# Side-chain replacements in a minibinder against a YgiT-type zinc finger domain protein

The target is a YgiT-type zinc finger domain protein from Bacillota.

Target sequence: MGARLENPDKEVSLMKHEYANCSFCGGIVKERLVNVDYRTKNGLVIIENVPAGVCCQCNERYFTAEAAKIMEKLAYISKTPTRVVSVPIRRFSEY

Starting minibinder, 64 residues: NIAVFQVTFAMAGKRDKLIFTVDARSKREARRLGKAARREFLREPGRPPDYRKYTRIKVKRLRQ

The predicted pose of the binder on its target:
């Protein structure tokens, strides 16, 4: 009962995936929520709280097909975003 | 004997990987099933083509 009062939106239903050890370094891969800078033809979309396997030694990130499908849908959704942030742009020639 | 395998697709120089979990009798069969799953994943219209560059394959057994 009380153990289910956590924010379920932040506890994505994909949290129980089993990952093989890291293909790069052999380290243990644990599921974590990560932020993804998803680049589209229309610009950058930041997708928060994506479940991914993250290697504890080298930080390689492993995305399931299901997580990847959801990220693509979110990147192209036409609904009002959760929030919008301003991102400063600098040209190298300004230096 | 059917076992569970992770089939990992990667691109050189990228730390993010795409994975599929398949039931197979061998690494060879798991590779084939993973490639089929990837092909189906890529078939959706409008999908950005960056995952088409994830062509390096690794297969690892998860459990018996």

The target site centers on a strand from Glu60 to Thr64, flanked by a loop around Ala20 and a helix carrying Ala65, Ala68, Lys69 and Glu72. The binder's second strand pairs with the target strand through backbone hydrogen bonds. Its first and third strands meet the target loop, while its Phe41, Pro48 and Tyr51 face the target helix.

All structures and binding effects here are computed predictions, not measurements. Every replacement is in the binder, and each design is built from and compared with the baseline, the best design so far.

## 1. K17E

Following K17E, the complex shows impaired predicted binding. Lys17, on the binder's second strand, forms a salt bridge with target Glu60 and rests against target Tyr62. Glutamate keeps the strand pairing and the tyrosine contact but sets a negative charge beside Glu60. Trading attraction for repulsion likely explains the loss, which a new contact between binder Lys58 and target Ser23 does not offset. Lysine stays.

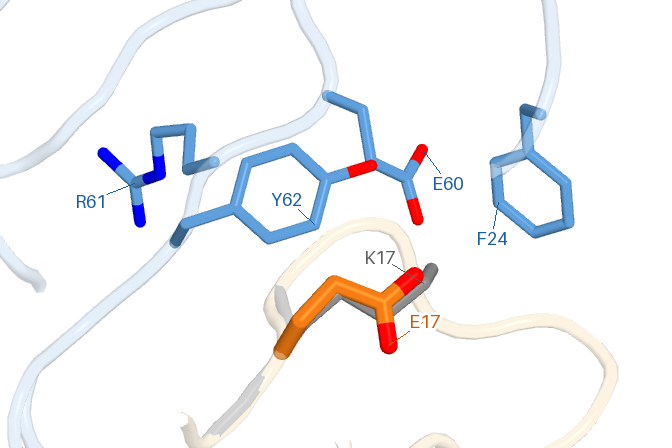
K17E, with the old side chain in gray, the new one in orange, and target Phe24, Glu60, Arg61 and Tyr62 in blue. The close-ups each come from a single predicted structure, whose polar contacts are dashed; some don't hold up in repeat predictions, and the text doesn't count them.

## 2. T8N and D16V

Status of T8N with D16V: predicted affinity diminished versus the baseline. Thr8, on the binder's first strand, lies against target Tyr62, which asparagine only grazes. On the second strand, valine keeps Asp16's contact with target Phe63 but loses its salt bridge to target Arg61, and binder Arg15 leaves target Glu60. The two effects cannot be separated, and neither replacement is kept.

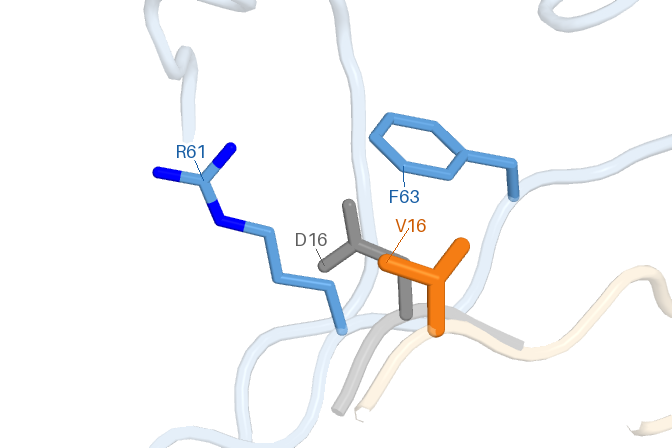
D16V beside target Arg61 and Phe63.

## 3. K17F

The K17F variant's affinity is predicted to sink far below the baseline. Phenylalanine preserves the backbone hydrogen bonds to target Arg61 and Phe63 and touches target Glu60 and Tyr62, but the salt bridge is gone. A bulky nonpolar ring is probably a poor neighbor for a carboxylate, screening it from water without supplying a countercharge. The baseline stands.

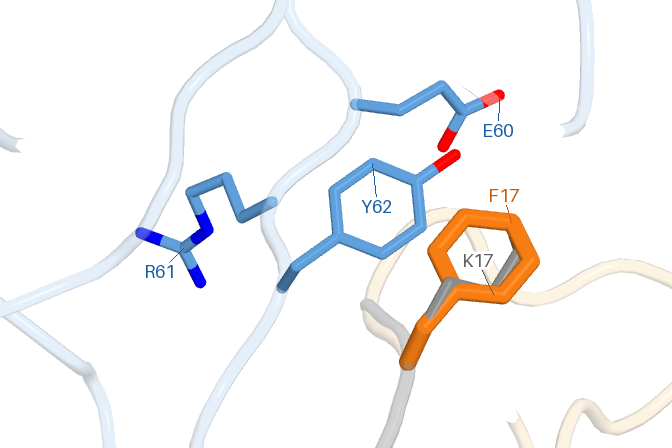
K17F with target Glu60, Arg61 and Tyr62.

## 4. R15L, F41H and K58E

Taken together, R15L, F41H and K58E are expected to make the design bind much less tightly than the baseline. Binder loop position 15 loses its backbone hydrogen bond to target Arg61. In the binder's first helix, histidine keeps Phe41's contacts with target Ala65 and Lys69 but loses target Ala68, as does binder Tyr51. Glu58, on the binder's third strand, gains a hydrogen bond to target Ser23. Poorer nonpolar cover of the target helix may contribute, though no replacement is isolated. All are dropped.

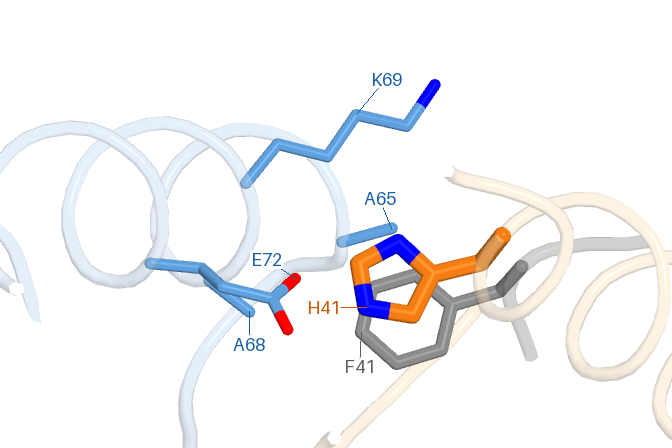
F41H facing target Ala65, Ala68, Lys69 and Glu72.

## 5. Q6E and F41K

Following Q6E and F41K, modelled binding is severely impaired. The binder cannot be placed reliably, so its new contacts are unknown. In the baseline, which stays, binder Gln6 hydrogen-bonds to the backbone of target Ala20, and binder Phe41 covers the alanines of the target helix. Either site may accommodate a charge poorly.

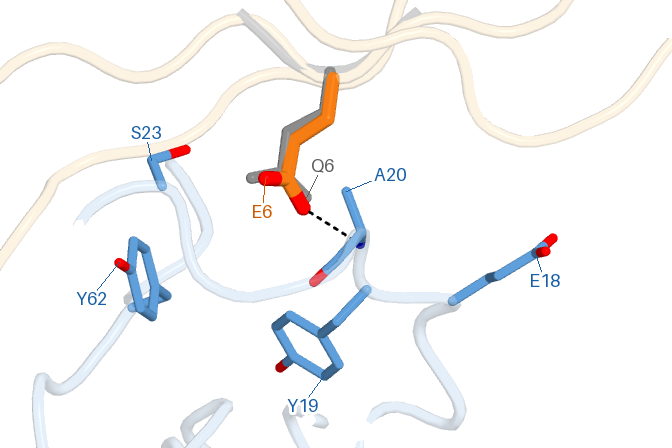
Q6E near target Glu18, Tyr19, Ala20, Ser23 and Tyr62.

## 6. K35R, P45T and D50E

Status of K35R, P45T and D50E: predicted affinity improved over the baseline. Binder positions 35 and 50, in the first and second helices, make no lasting target contact before or after. At position 45 in the first helix, threonine settles against target Lys69, where proline had no stable contact. It also restores a backbone NH, which may suit the helix. P45T is thus a plausible but unproven source of the gain. All three replacements enter the baseline.

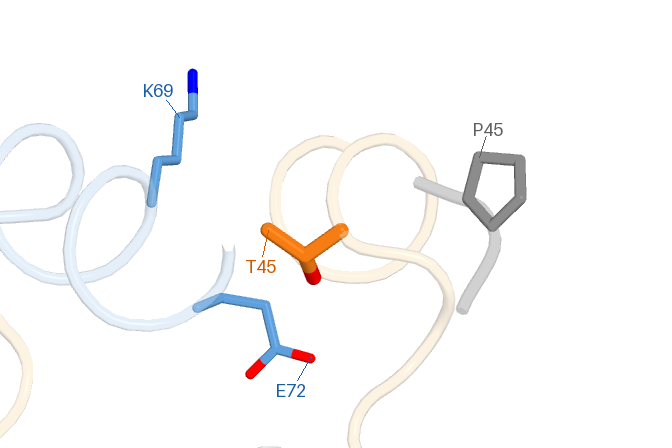
P45T near target Lys69 and Glu72, with the old binder laid onto the new pose.

## 7. K17V

The K17V variant's computed affinity falls below the baseline. Valine suits strands and retains both the backbone pairing and the contact with target Tyr62. Target Glu60, however, loses its salt bridge and its contact with binder Arg15. As with glutamate and phenylalanine, the missing positive charge is the likely cost. Lysine stays.

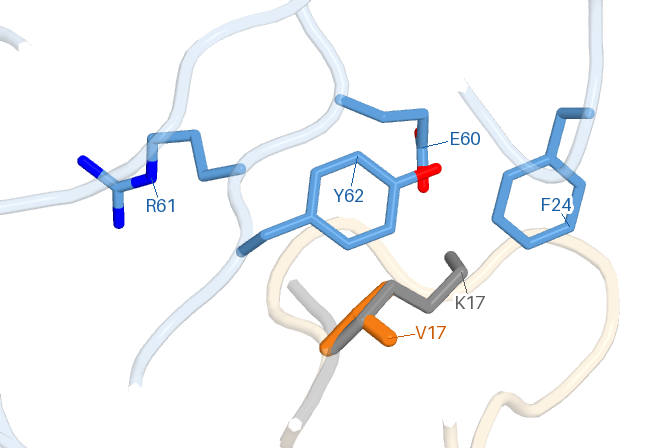
K17V among target Phe24, Glu60, Arg61 and Tyr62.

## 8. K17R

Taken alone, the K17R variant is predicted to bind about as tightly as the baseline. Arginine reproduces lysine's salt bridge to target Glu60, its backbone hydrogen bonds and its packing against target Tyr62. This suggests that a long, positively charged side chain is what matters here, and that either residue serves. The baseline keeps lysine.

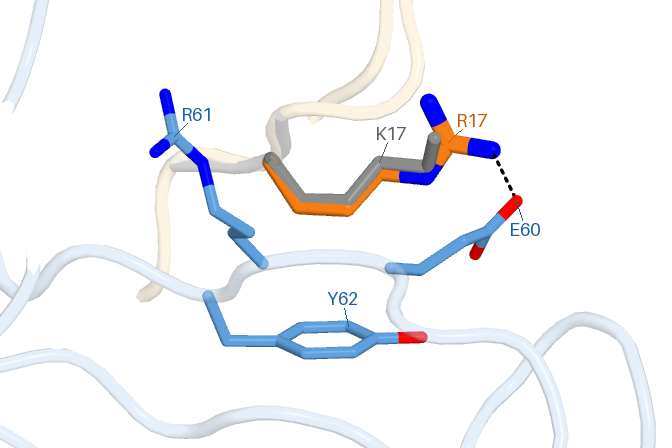
K17R with target Glu60, Arg61 and Tyr62.

## 9. D16V and F41R

Following D16V and F41R, the complex shows greatly impaired predicted binding. No trustworthy arrangement of the chains emerges. The design removes binder Asp16's charge beside target Arg61 and puts a charged side chain where binder Phe41 covered the target helix. Every design so far that replaces Phe41 fares very poorly, although each also carries other changes. Neither replacement is kept.

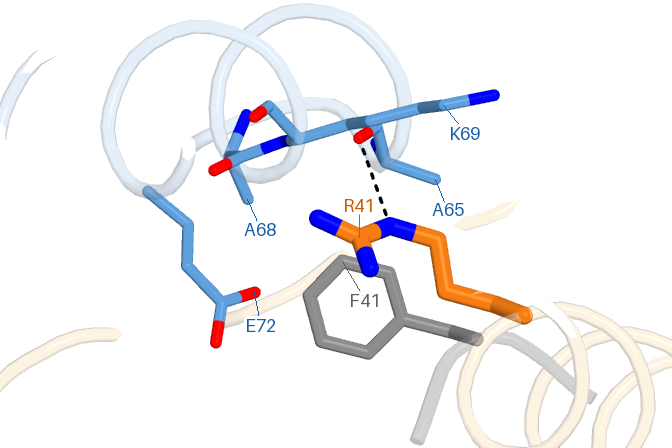
F41R with target Ala65, Ala68, Lys69 and Glu72.

## 10. Q6M, L62G and R63L

Status of Q6M, L62G and R63L: modelled affinity diminished versus the baseline. Methionine lies against target Tyr19 and Ala20 but cannot make glutamine's hydrogen bond to the Ala20 backbone. In the binder's tail, glycine gives up Leu62's packing against target Glu18 and Ala20, while the new Leu63 meets both, along with target Tyr19. Hydrogen bonds from binder Ile19 to target Ala65 and from binder Lys60 to target Cys22 also disappear. The added nonpolar contact apparently fails to repay these losses, and the baseline stands.

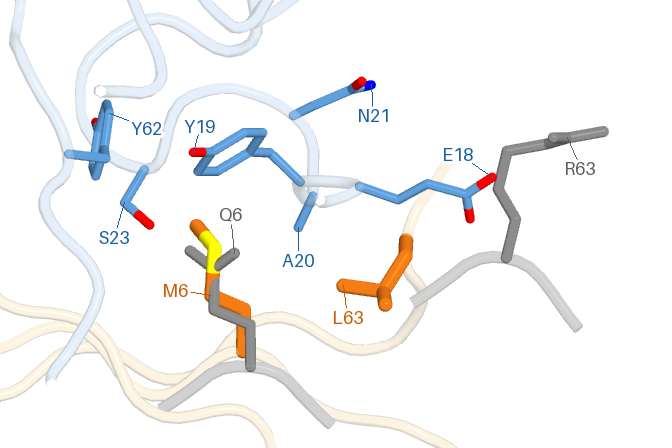
Q6M and R63L near target Glu18, Tyr19, Ala20 and Asn21.

## 11. F20L, L62S and R63E

With F20L, L62S and R63E, predicted affinity sinks far below the baseline. On the binder's second strand, leucine keeps Phe20's contact with target Ala65. In the tail, Leu62 had packed against target Glu18 and Ala20, and Arg63 had brushed Glu18, but neither serine nor glutamate holds onto the target. Lost packing and a negative charge near target Glu18 are both plausible causes. The set is dropped.

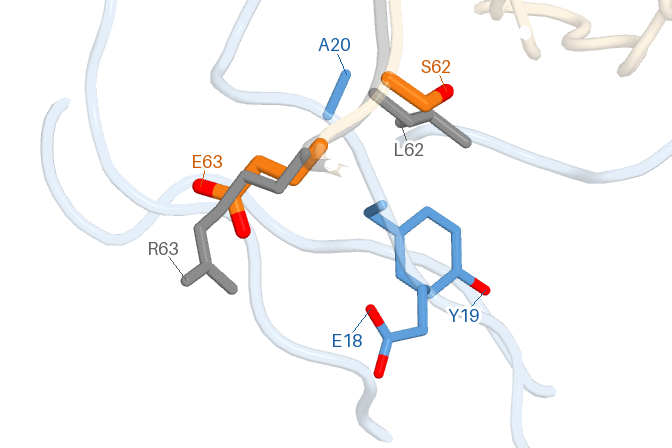
L62S and R63E with target Glu18, Tyr19 and Ala20.

## 12. A12G and R38K

By prediction, the variant with A12G and R38K may well bind as tightly as the baseline. Binder position 12 lies in a loop and position 38 in the first helix, and neither engages the target consistently in either form. Modest changes outside the interface seem to be tolerated here. Neither is carried forward.

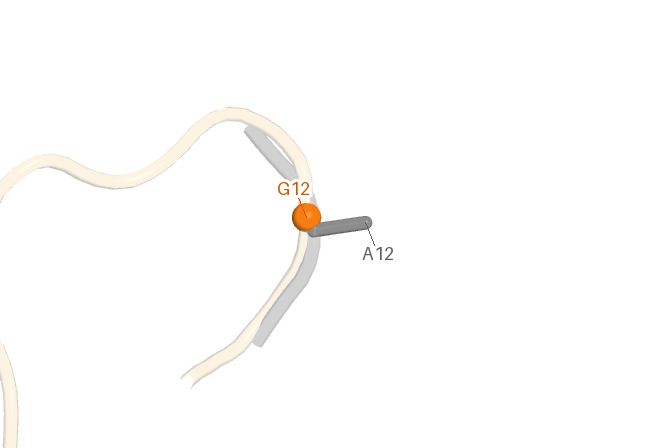
A12G, with no target residue close enough to be drawn.

## 13. D16W

Following D16W, the complex shows essentially unchanged predicted binding. Tryptophan lies against target Arg61 and Phe63, as aspartate did, but forms no salt bridge. Neighboring binder Arg15 also loses its contact with target Glu60 and its backbone hydrogen bond to target Arg61. The broad indole ring may compensate through packing, or those interactions may simply contribute little. Aspartate stays.

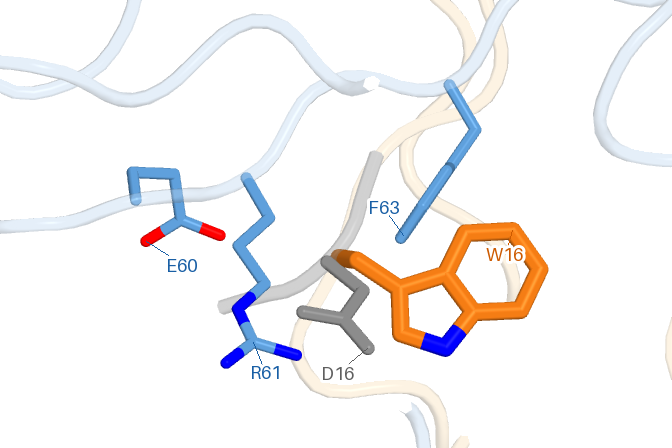
D16W beside target Glu60, Arg61 and Phe63.

## 14. L18V and F20V

Status of L18V with F20V: computed affinity diminished versus the baseline. On the binder's second strand, position 18 goes from glancing contacts to packing against target Ala65, while position 20 nearly lets go of it. Binder Lys14, Glu44 and Thr45 gain contacts with target Tyr38, Lys69 and Glu72, respectively. Binder Arg15, Pro48 and Tyr51 lose theirs with target Arg61, Glu72 and Ala68. The smaller side chains may shift how the binder sits, and neither is kept.

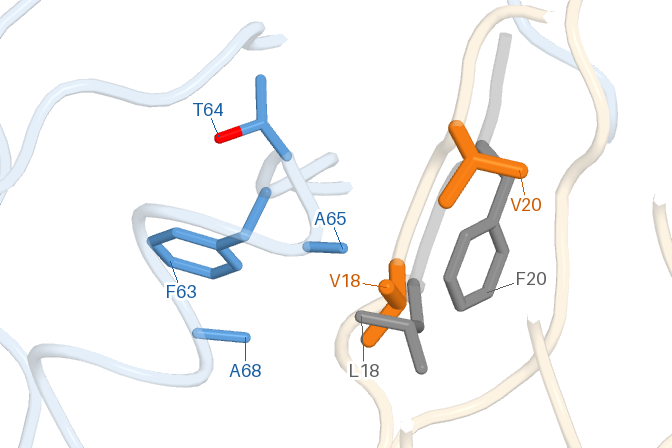
L18V and F20V with target Phe63, Thr64, Ala65 and Ala68.

## 15. I2M and R47N

With I2M and R47N, predicted affinity rises above the baseline. Both positions sit in binder loops, without persistent target contact before or after. Elsewhere, binder Thr21 gains a hydrogen bond to target His17. The effect may be indirect, since the replaced residues' own contacts do not explain it. Both replacements join the baseline.

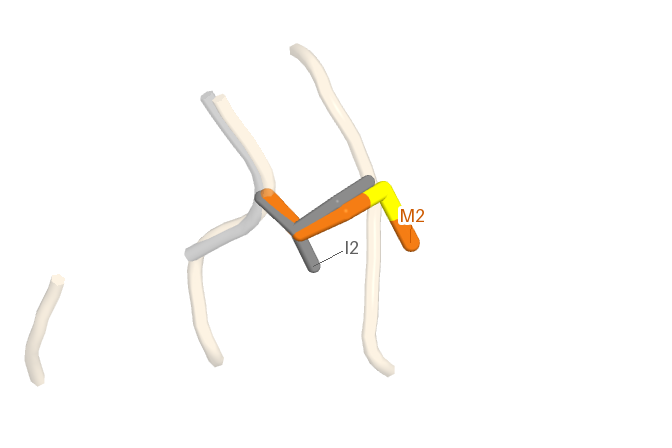
I2M, with no target residue near enough to appear.

## 16. T8W, E44Y and P48R

Taken together, T8W, E44Y and P48R are expected to leave the design binding far less tightly than the baseline. In that baseline, binder Thr8 touches target Tyr62, binder Glu44 forms a salt bridge from the first helix to target Lys69, and binder Pro48 rests on target Glu72. The variant has no dependable placement, so crowding by tryptophan and loss of the charge pair remain conjectures. The set is dropped.

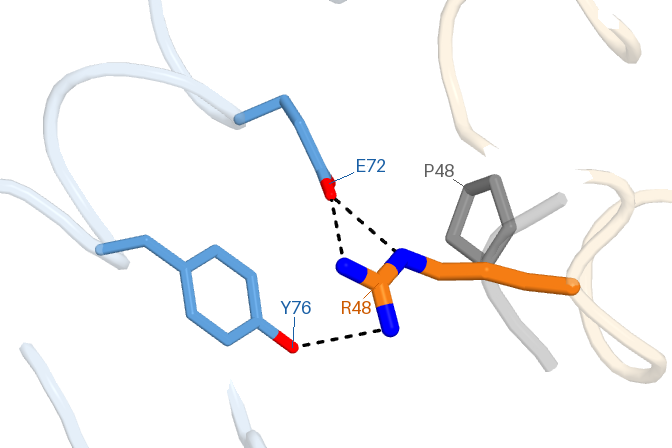
P48R with target Glu72 and Tyr76.

## 17. I19L and K58L

Following I19L and K58L, the complex shows impaired modelled binding. On the binder's second strand, leucine keeps Ile19's backbone hydrogen bonds and its packing against target Tyr19, Tyr62 and Thr64. It also reaches target His17, which loses its hydrogen bond to binder Thr21. At binder position 58, a hydrogen bond to the backbone of target Ser23 becomes simple packing. The lost polar contacts may account for the decline. The baseline stands.

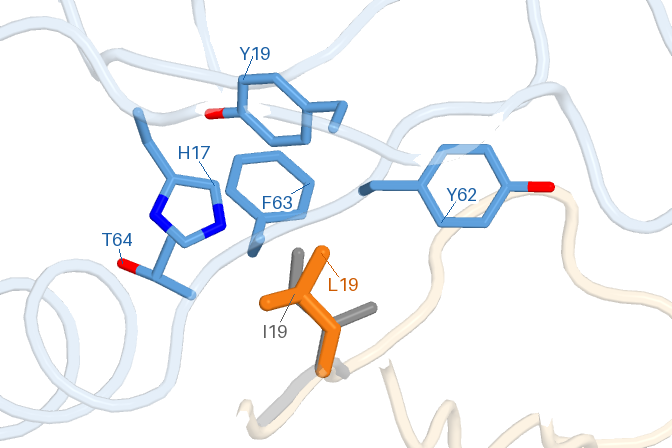
I19L among target His17, Tyr19, Tyr62, Phe63 and Thr64.

## 18. P48N

Status of P48N: predicted affinity improved over the baseline. Proline in this binder loop only rests against target Glu72, whereas asparagine hydrogen-bonds to it. Nearby, binder Glu44 and Thr45 gain packing against target Lys69 and Glu72, respectively, and binder Tyr51 gains a hydrogen bond to target Tyr38. The gain belongs to this single replacement, probably because it gives the carboxylate a donor and lets its neighbors settle closer. It is kept.

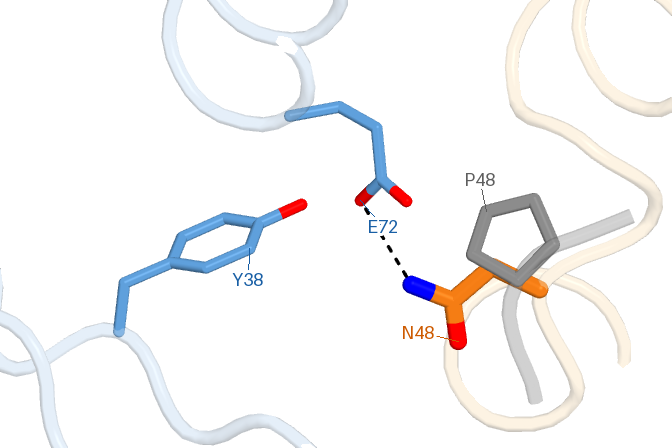
P48N with target Tyr38 and Glu72.

## The final design

Design 18 is the best overall. It carries I2M, K35R, P45T, R47N, P48N and D50E, and is predicted to bind far better than the starting design, with a confidently modelled interface.

Final sequence: NMAVFQVTFAMAGKRDKLIFTVDARSKREARRLGRAARREFLRETGNNPEYRKYTRIKVKRLRQ

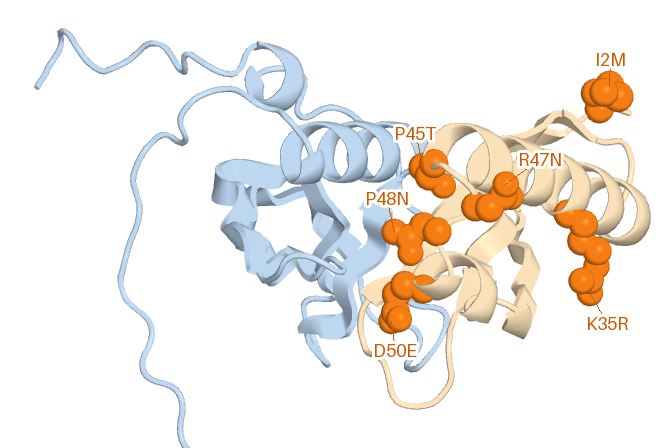
The final complex, with the target in pale blue, the binder in pale orange, and side chains that differ from the start as orange spheres.

## What this target wants from a binder

The predictions favor a binder strand paired with the target's Arg61 to Ala65 segment. Binder position 17 is best served by lysine or arginine opposite target Glu60, while the acidic and nonpolar alternatives tried fare worse. Binder Ile19 supplies nonpolar packing against target Tyr19 and Tyr62, and position 16 accepts aspartate or tryptophan.

At the target helix, the predictions favor phenylalanine at binder position 41, bordered by polar residues: Glu44 for target Lys69, Thr45 against target Lys69 and Glu72, Asn48 for target Glu72, and Tyr51 for target Tyr38. Only Asn48 is tested alone. At the target loop, they favor side chains that hydrogen-bond to its backbone, as binder Gln6, Lys58 and Lys60 do. Binder Leu62 adds nonpolar cover, and binder Arg63 forms a salt bridge with target Glu18 in the final model.

On the weaker evidence of combined replacements, the predictions disfavor polar or charged residues at binder position 41, smaller side chains at 18 and 20 together, a small residue at 62, an acid at 63, and trading hydrogen bonds to the target loop for nonpolar contact.